The starting design is a 120-residue nanobody (VHH) directed at a DNA-binding transcriptional regulator of the PadR family. All structures and binding outcomes here come from computation, and none has been measured.

Target sequence: MSSAKLLKGTLQTIILKLLEDQDRMYGYEITQRVRELSGGEFNLTEGALYPALHKLEAEGLLETSTELVDGRIRKYYSLSSQGKGEVKTKMNEAATFIEKLQLVLNLKPTVSCTH

Starting nanobody: QLQLVESGGGLVQPGGSLRLSCEASGFTVSLPLLGWYRQAPGKQRELVAYIDSKGTTLYADSVKGRFTISRDNAKNTVYLQMNSLRPEDTAIYYCAKERFKGDESGSEYWGKGTPVTVSS

A model of the two together, with the target as the first chain:
């Protein structure tokens, strides 16, 4: 069973966080980074990724740029100023969702509290 | 149906200038994403310049600093101002609609082209 369905509600937050950590990415890079960070468990489809990117762009949280790569125009995504301001809020919302889900499912959390 | 009509080509001496126009019609909501390409005899078609909906531009290295792409949404037209023209700029210049398939563009529709000849 793919864990990608369980993460659907947080995909926008994942995208924003990745773009905070890396100045810009094209869509394939985002899929590869999610796969890498999840130990191979999350394989984002184009059908999930691009609608989320387009929604974030429409909300003003992302901006796009282009480069010529091998004779083709490649589109990159980066955080807008508004998007940079929203990352912490979105991260807090995701953390709250995860905490509430653990309570509903009666799970013992595995949480690192180190700094 | 989308139509793209190029104009402004012609014969010009080296160092001269031309302004190409691409007028678009038959689109439903807004001016599509347009790029300028050129094809010299015996050569592959190559991207010259591109402008996105926000006015951000992209140029081939061979034309940077000499060519300027711009758009006028009120006239549904994209322009290519070509300055300091060289004999190697001789080609048929095409306007094309760009479509992104995921992260990369492909040219979906081409105009008929406008010939540009740079010679003394």
């Amino acid at each position: 069973m793919s864990s990608a369905k369980l993460l659907k509600g947080t995909l926008q937050t994942i995208i924003l966080k990745l773009l905070e950590d890396q100045d810009r990415m094209y869509g394939y890079e985002i899929t590869q980074r999610v796969r890498e960070l999840s130990g191979g468990e999350f394989n984002l489809t184009e059908g999930a990724l691009y609608p989320a990117l387009h929604k974030l762009e429409a909300e003003g949280l992302l901006e796009t740029s282009t480069e010529l790569v091998d004779g083709r125009i490649r589109k990159y995504y980066s955080l807008s100023s508004q998007g940079k301001g929203e990352v912490k809020t979105k991260m807090n919302e995701a953390a709250t969702f995860i905490e509430k889900l653990q309570l509903v499912l009666n799970l013992k959390p595995t949480v690192s509290c180190t700094h | 149906q989308l139509q793209l009509v190029e104009s402004g080509g012609g014969l010009v001496q080296p160092g001269g200038s031309l302004r190409l126009s691409c007028e678009a019609s038959g689109f439903t909501v807004s001016l599509p994403l347009l790029g300028w390409y050129r094809q010299a005899p015996g050569k592959q078609r190559e991207l010259v310049a591109y402008i996105d909906s926000k006015g951000t531009t992209l140029y081939a290295d061979s034309v940077k600093g000499r060519f300027t792409i711009s758009r006028d949404n009120a006239k549904n037209t994209v322009y290519l101002q070509m300055n300091s023209l060289r004999p190697e700029d001789t080609a048929i210049y095409y306007c094309a609609k760009e479509r992104f398939k995921g992260d990369e563009s492909g040219s979906e529709y081409w105009g008929k082209g406008t010939p540009v000849t740079v010679s003394s």

Residues are numbered sequentially along each chain, not by an antibody scheme. The nanobody sits against the target's strands, with binder residues L47 (framework), Y50 and L58 (CDR2), and E98, F100 and S105 (CDR3) gathered around target I73. Binder E104 forms salt bridges with target R72 and R74, while binder D103 reaches toward the nearby helices. Each chain has a tyrosine at position 50. Every round alters the best design so far, called the template, and is compared with it.

## Round 1: position 100

The change is F to V at position 100, where the phenylalanine rests against target I73 and K75. Predicted binding is much weaker, and the model cannot place the variant reliably. Valine is still hydrophobic, but it is short and branched, so it probably cannot reach the surface that the ring covers.

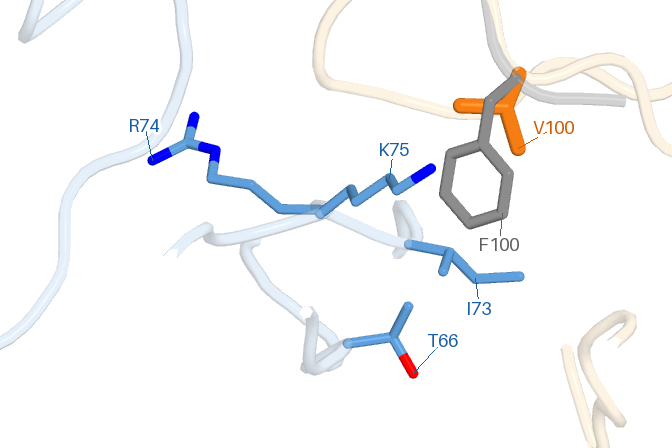
F to V at binder position 100, with the old side chain in gray, the new one in orange, and target T66, I73, R74 and K75 in blue. Only one of the repeated predictions is pictured each time, with dashes for its possible hydrogen bonds; the discussion ignores those that don't recur across predictions.

## Round 2: position 100

This round changes F to K at position 100, replacing the same ring beside target I73 and K75. By the model, the variant is far less likely to bind. No dependable arrangement of the complex emerges. Lysine has length but no flat face, and its positive charge may be unwelcome near target K75.

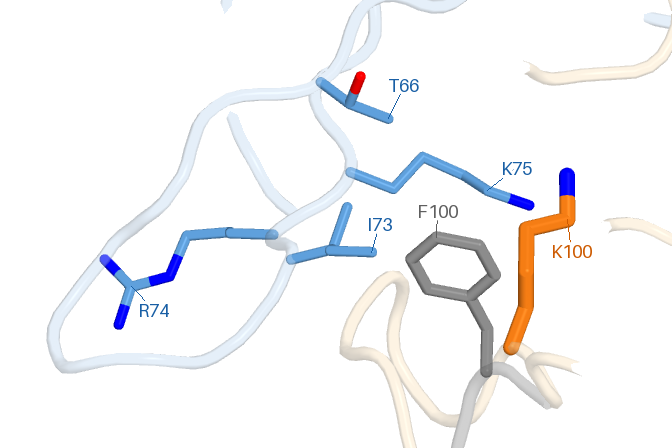
F to K at binder position 100, laid onto the template's pose beside target T66, I73, R74 and K75.

## Round 3: position 50

In CDR2, the change is Y to I at position 50, whose tyrosine contacts target I73. Predicted binding is reduced. The isoleucine still meets target I73, but binder E98 no longer does. A branched side chain may fill this space less well than a flat ring and disturb the neighbouring packing.

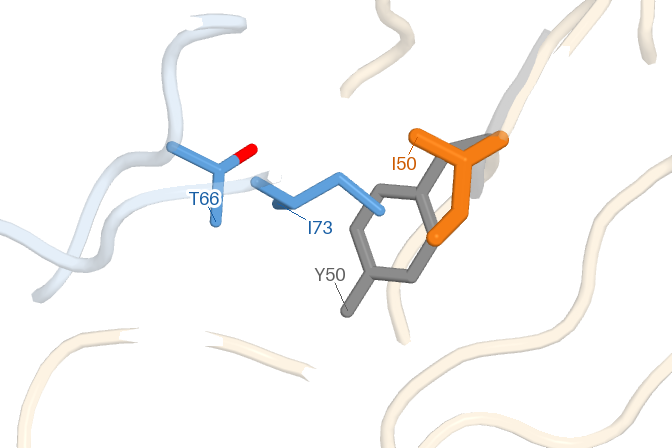
Y to I at binder position 50, with target T66 and I73.

## Round 4: position 105

The change is S to H at position 105. The serine lies against target I73, and their backbones share a hydrogen bond. Predicted binding is greatly reduced, and the variant's placement is uncertain. Backbone pairing holds the chains close together, which likely leaves too little room for a histidine ring.

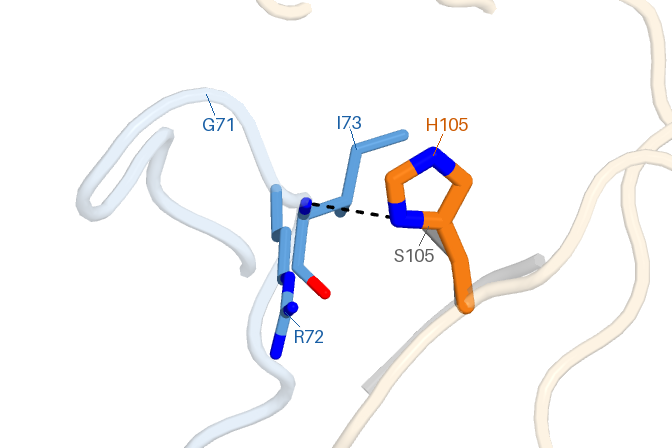
S to H at binder position 105, with target G71, R72 and I73.

## Round 5: position 103

Here the change is D to F at position 103. The aspartate touches target Y26, G27 and Y50, and hydrogen bonds to target Y50 and the backbone of target G27 and Y28. Its own backbone pairs with that of target K75. The model finds the variant much less likely to bind and gives it no trustworthy position. A small carboxylate suits the exposed backbone NH groups at the start of a helix. Phenylalanine cannot accept those bonds and adds bulk, either of which could explain the loss.

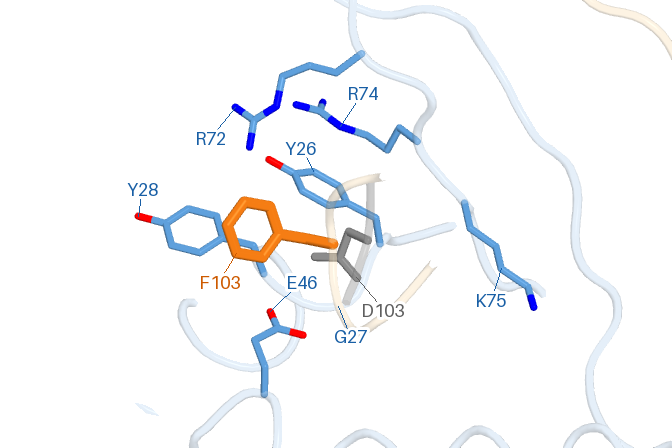
D to F at binder position 103, with target residues including Y26, G27, Y28 and K75.

## Round 6: positions 50, 98 and 102

The changes are Y to F at position 50, E to D at position 98 and G to V at position 102. Binder Y50 and E98 both contact target I73, while G102 only grazes target Y50. Predicted binding is far weaker, with no reliable complex to inspect. Losing a hydroxyl, shortening an acidic side chain or restricting a flexible glycine could each matter, but their effects cannot be separated.

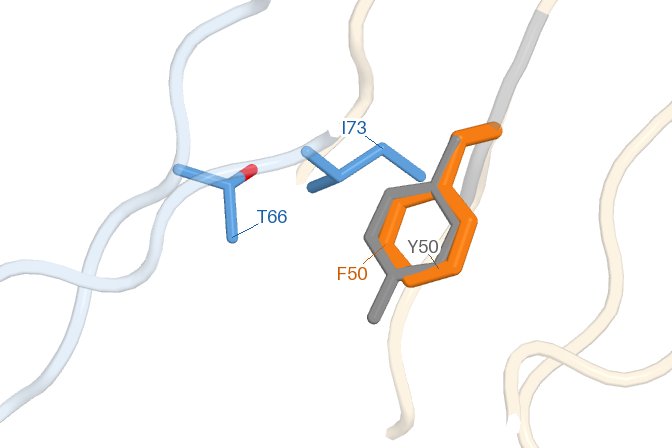
Y to F at binder position 50, laid onto the template's pose beside target T66 and I73.

## Round 7: position 100

The change is F to E at position 100, exchanging the ring on target I73 and K75 for an acid. Predicted binding is sharply reduced, and the model does not settle on a pose. Although glutamate could in principle pair with target K75, that possibility apparently does not make up for the lost nonpolar surface.

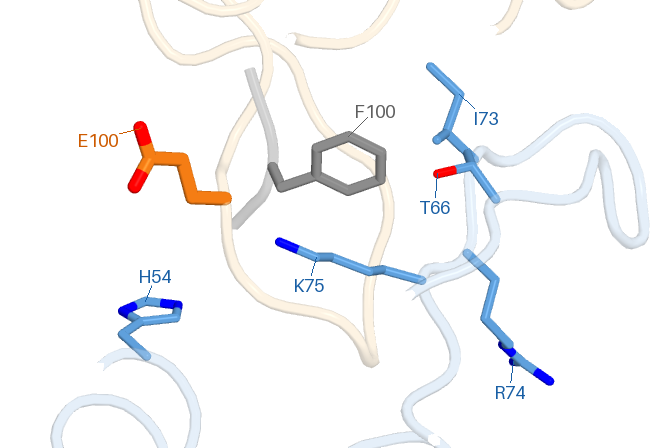
F to E at binder position 100, with target H54, T66, I73, R74 and K75.

## Round 8: position 58

This round changes L to T at position 58, where the leucine lies against target E67, L68 and I73. Predicted binding is essentially unchanged, and the template keeps its leucine. The threonine hydrogen bonds to target T66 and still touches E67, but gives up L68 and I73. Binder E98 also loses contact with target I73, and binder E104 loses its salt bridge to target R72. The new polar bond may roughly offset these losses.

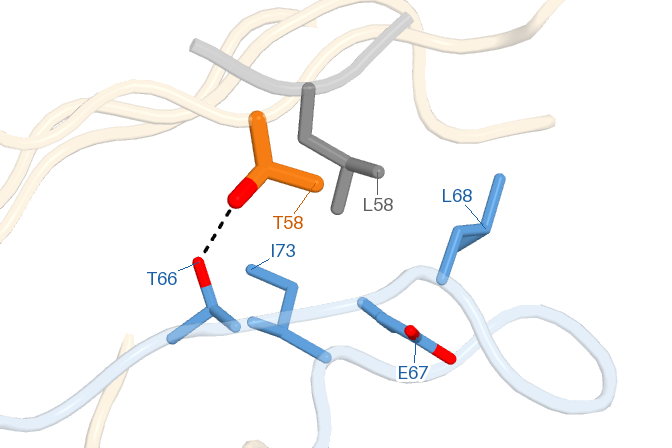
L to T at binder position 58, with target T66, E67, L68 and I73.

## Round 9: positions 50, 103 and 105

The changes are Y to I at position 50, D to R at position 103 and S to M at position 105. Binder Y50 and S105 contact target I73, and D103 bonds to target G27, Y28, Y50 and K75. The variant is far less likely to bind, by the model, and its position is unresolved. The isoleucine is already unfavourable alone. Reversing the charge at 103 and enlarging 105 plausibly add to the cost, though their shares are unknown.

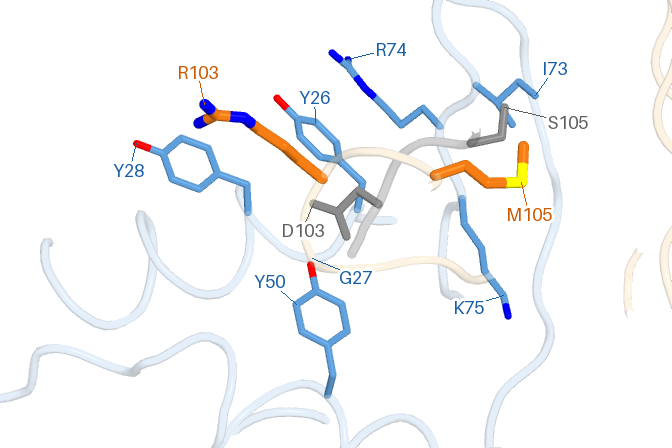
D to R at binder position 103 and S to M at position 105, with target residues including G27, Y28, Y50 and I73.

## Round 10: position 103

The change is D to N at position 103, whose aspartate side chain hydrogen bonds to target Y50 and the backbone of target G27 and Y28. Predicted binding is weaker. The pose is too uncertain to assign new contacts. Asparagine is nearly the same size but neutral, with a donor in place of one acceptor, which suggests that this site favours the carboxylate itself.

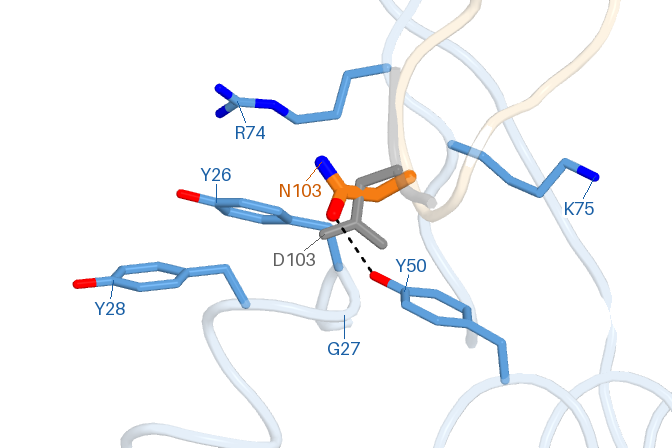
D to N at binder position 103, with target Y26, G27, Y28, Y50, R74 and K75.

## Round 11: position 100

The ring that contacts target I73 and K75 is replaced by changing F to Q at position 100. The result is reduced predicted binding. Glutamine only brushes target K75 and loses the contact with I73. Together with valine, lysine and glutamate, it points to a need for a large nonpolar face here.

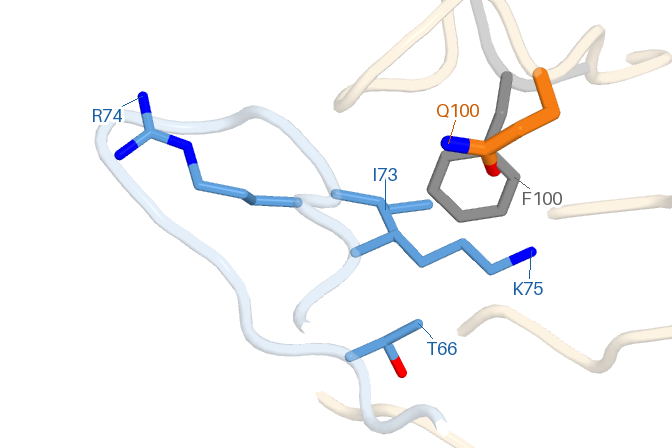
F to Q at binder position 100, with target T66, I73, R74 and K75.

## Round 12: position 58

The change is L to D at position 58, removing the leucine that touches target E67, L68 and I73. Predicted binding is improved, and this variant becomes the template. The aspartate stays against target L68 and hydrogen bonds to its backbone. Elsewhere, binder L33 now meets target I73, binder L47 meets target R72, and binder Y50 bonds to the backbone of target T66. Binder E104 loses its packing against target R74.

A strand edge can offer a free NH group to a carboxylate, and this bond may seat CDR2 better. Since threonine also substitutes without a clear cost, leucine's hydrophobic bulk seems dispensable when a polar bond replaces it.

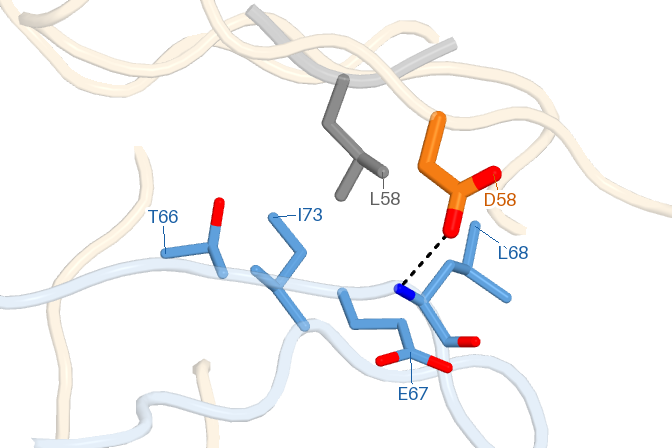
L to D at binder position 58, with target T66, E67, L68 and I73.

## Round 13: position 104

This round changes E to W at position 104. In the template, the glutamate rests against target R72 and forms a salt bridge with target R74. By the model, the variant is more likely to bind, so W104 is carried forward with D58. The tryptophan spreads across target V69, R72, I73 and R74. Binder L47 loses contact with target R72, and binder D103 no longer packs against target Y50. Arginines offer aliphatic stems and flat charged ends that suit an aromatic ring, and this broader contact probably outweighs the salt bridge.

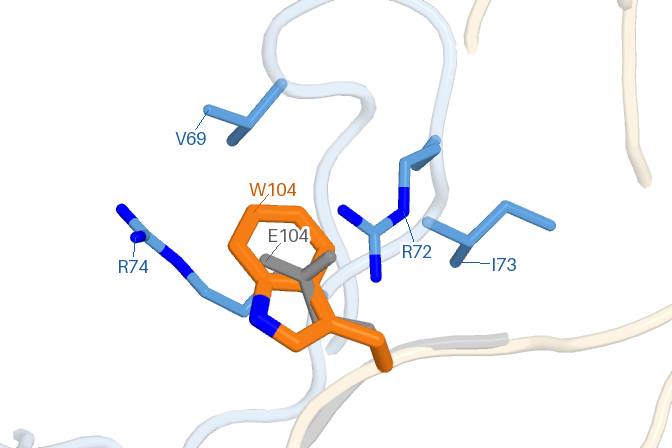
E to W at binder position 104, with target V69, R72, I73 and R74.

## Round 14: position 33

In CDR1, the change is L to F at position 33, whose leucine touches target I73. Predicted binding is much weaker, and the template keeps L33. The model finds no convincing placement for the variant. Several binder side chains already surround target I73, so a larger, rigid ring may overcrowd the cluster.

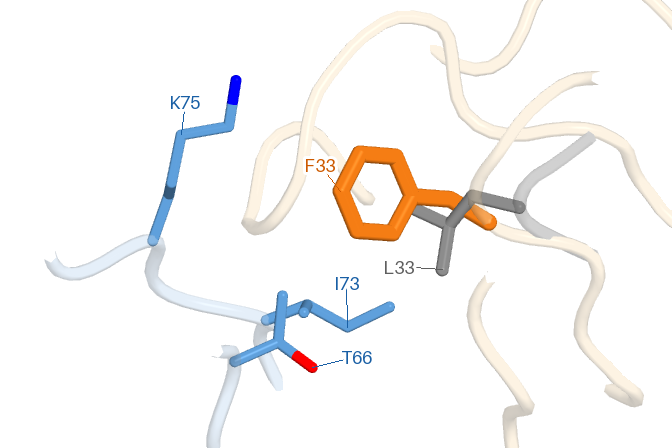
L to F at binder position 33, laid onto the template's pose beside target T66, I73 and K75.

## Round 15: positions 32, 105 and 106

The changes are P to N at position 32, S to A at position 105 and G to E at position 106. Binder P32 and G106 have no consistent target contact, while S105 lies against target I73 and hydrogen bonds to its backbone. Predicted binding is stronger, and all three changes enter the template.

Alanine keeps the packing and backbone pairing with target I73, so the bond from the serine hydroxyl appears dispensable. Binder N32 and E106 make no lasting target contact, while binder D103 gains packing against target Y50 and R74. The loops may settle differently, but the contacts do not clearly explain the gain, and no single change can be credited.

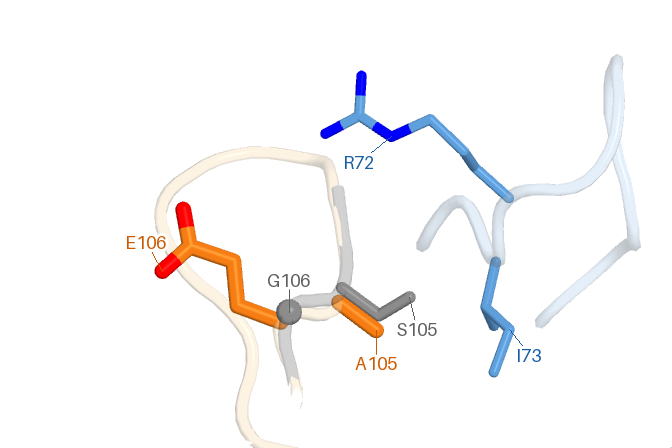
S to A at binder position 105 and G to E at position 106, with target R72 and I73.

## Round 16: position 104

The change is W to G at position 104, removing the side chain that covers target V69, R72, I73 and R74. Predicted binding is reduced, so W104 stays. Glycine makes only a glancing contact with target I73, and binder D103 loses its packing against target R74. This supports the inference that tryptophan helps through its broad surface, beyond simply removing the earlier glutamate's charge.

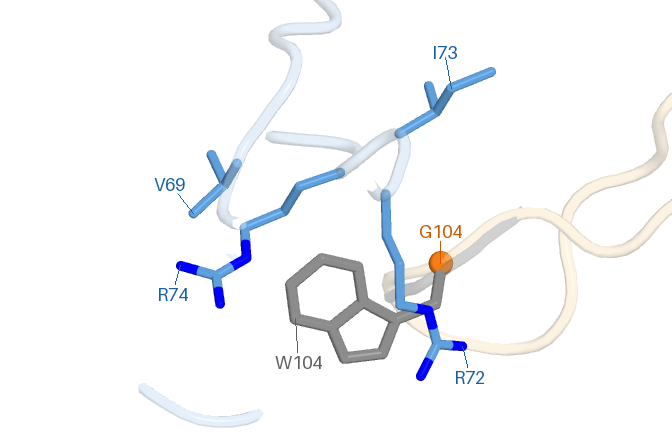
W to G at binder position 104, with target V69, R72, I73 and R74.

## The resulting design

The best design overall is the template from round 15, whose predicted binding is much stronger than that of the start. It carries N32, D58, W104, A105 and E106.

Final nanobody: QLQLVESGGGLVQPGGSLRLSCEASGFTVSLNLLGWYRQAPGKQRELVAYIDSKGTTDYADSVKGRFTISRDNAKNTVYLQMNSLRPEDTAIYYCAKERFKGDWAESEYWGKGTPVTVSS

Its interface is modelled with confidence. CDR2 follows the target strand: binder K54 hydrogen bonds to target T64, binder D52 to target T66, binder Y50 to target T66 and the E67 backbone, and binder D58 to the target L68 backbone. CDR3 pairs with the backbone of target I73 and K75.

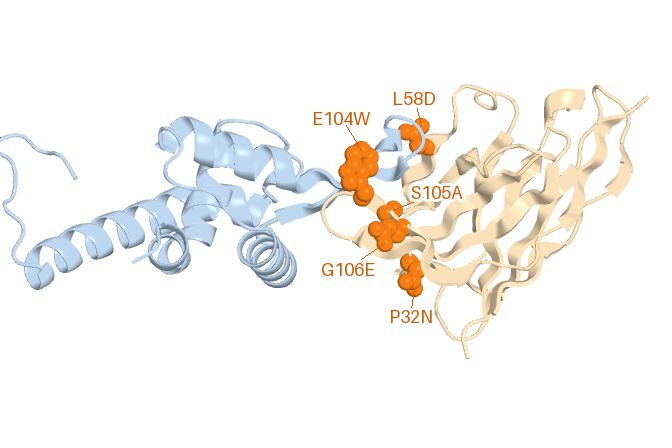
The whole final complex, with the target in pale blue, the binder in pale orange and side chains that differ from the start as orange spheres.

## What this target wants

The predictions favour a closely fitted cluster around target I73, built from binder L33, L47, Y50 and F100. Aromatic rings are preferred at 50 and 100 over the non-aromatic residues tried, while leucine is preferred to phenylalanine at 33. They also favour aspartates that bond to the target backbone, at binder position 103 for target G27 and Y28 and at 58 for target L68. Binder position 104 does best with a broad tryptophan across target V69 and the two arginines, and 105 with a small serine or alanine that allows backbone pairing.

By the model, the changes to avoid in the binder are small or polar residues at 100, loss of the carboxylate at 103, isoleucine at 50, removal of the side chain at 104, and added bulk at 33 or 105.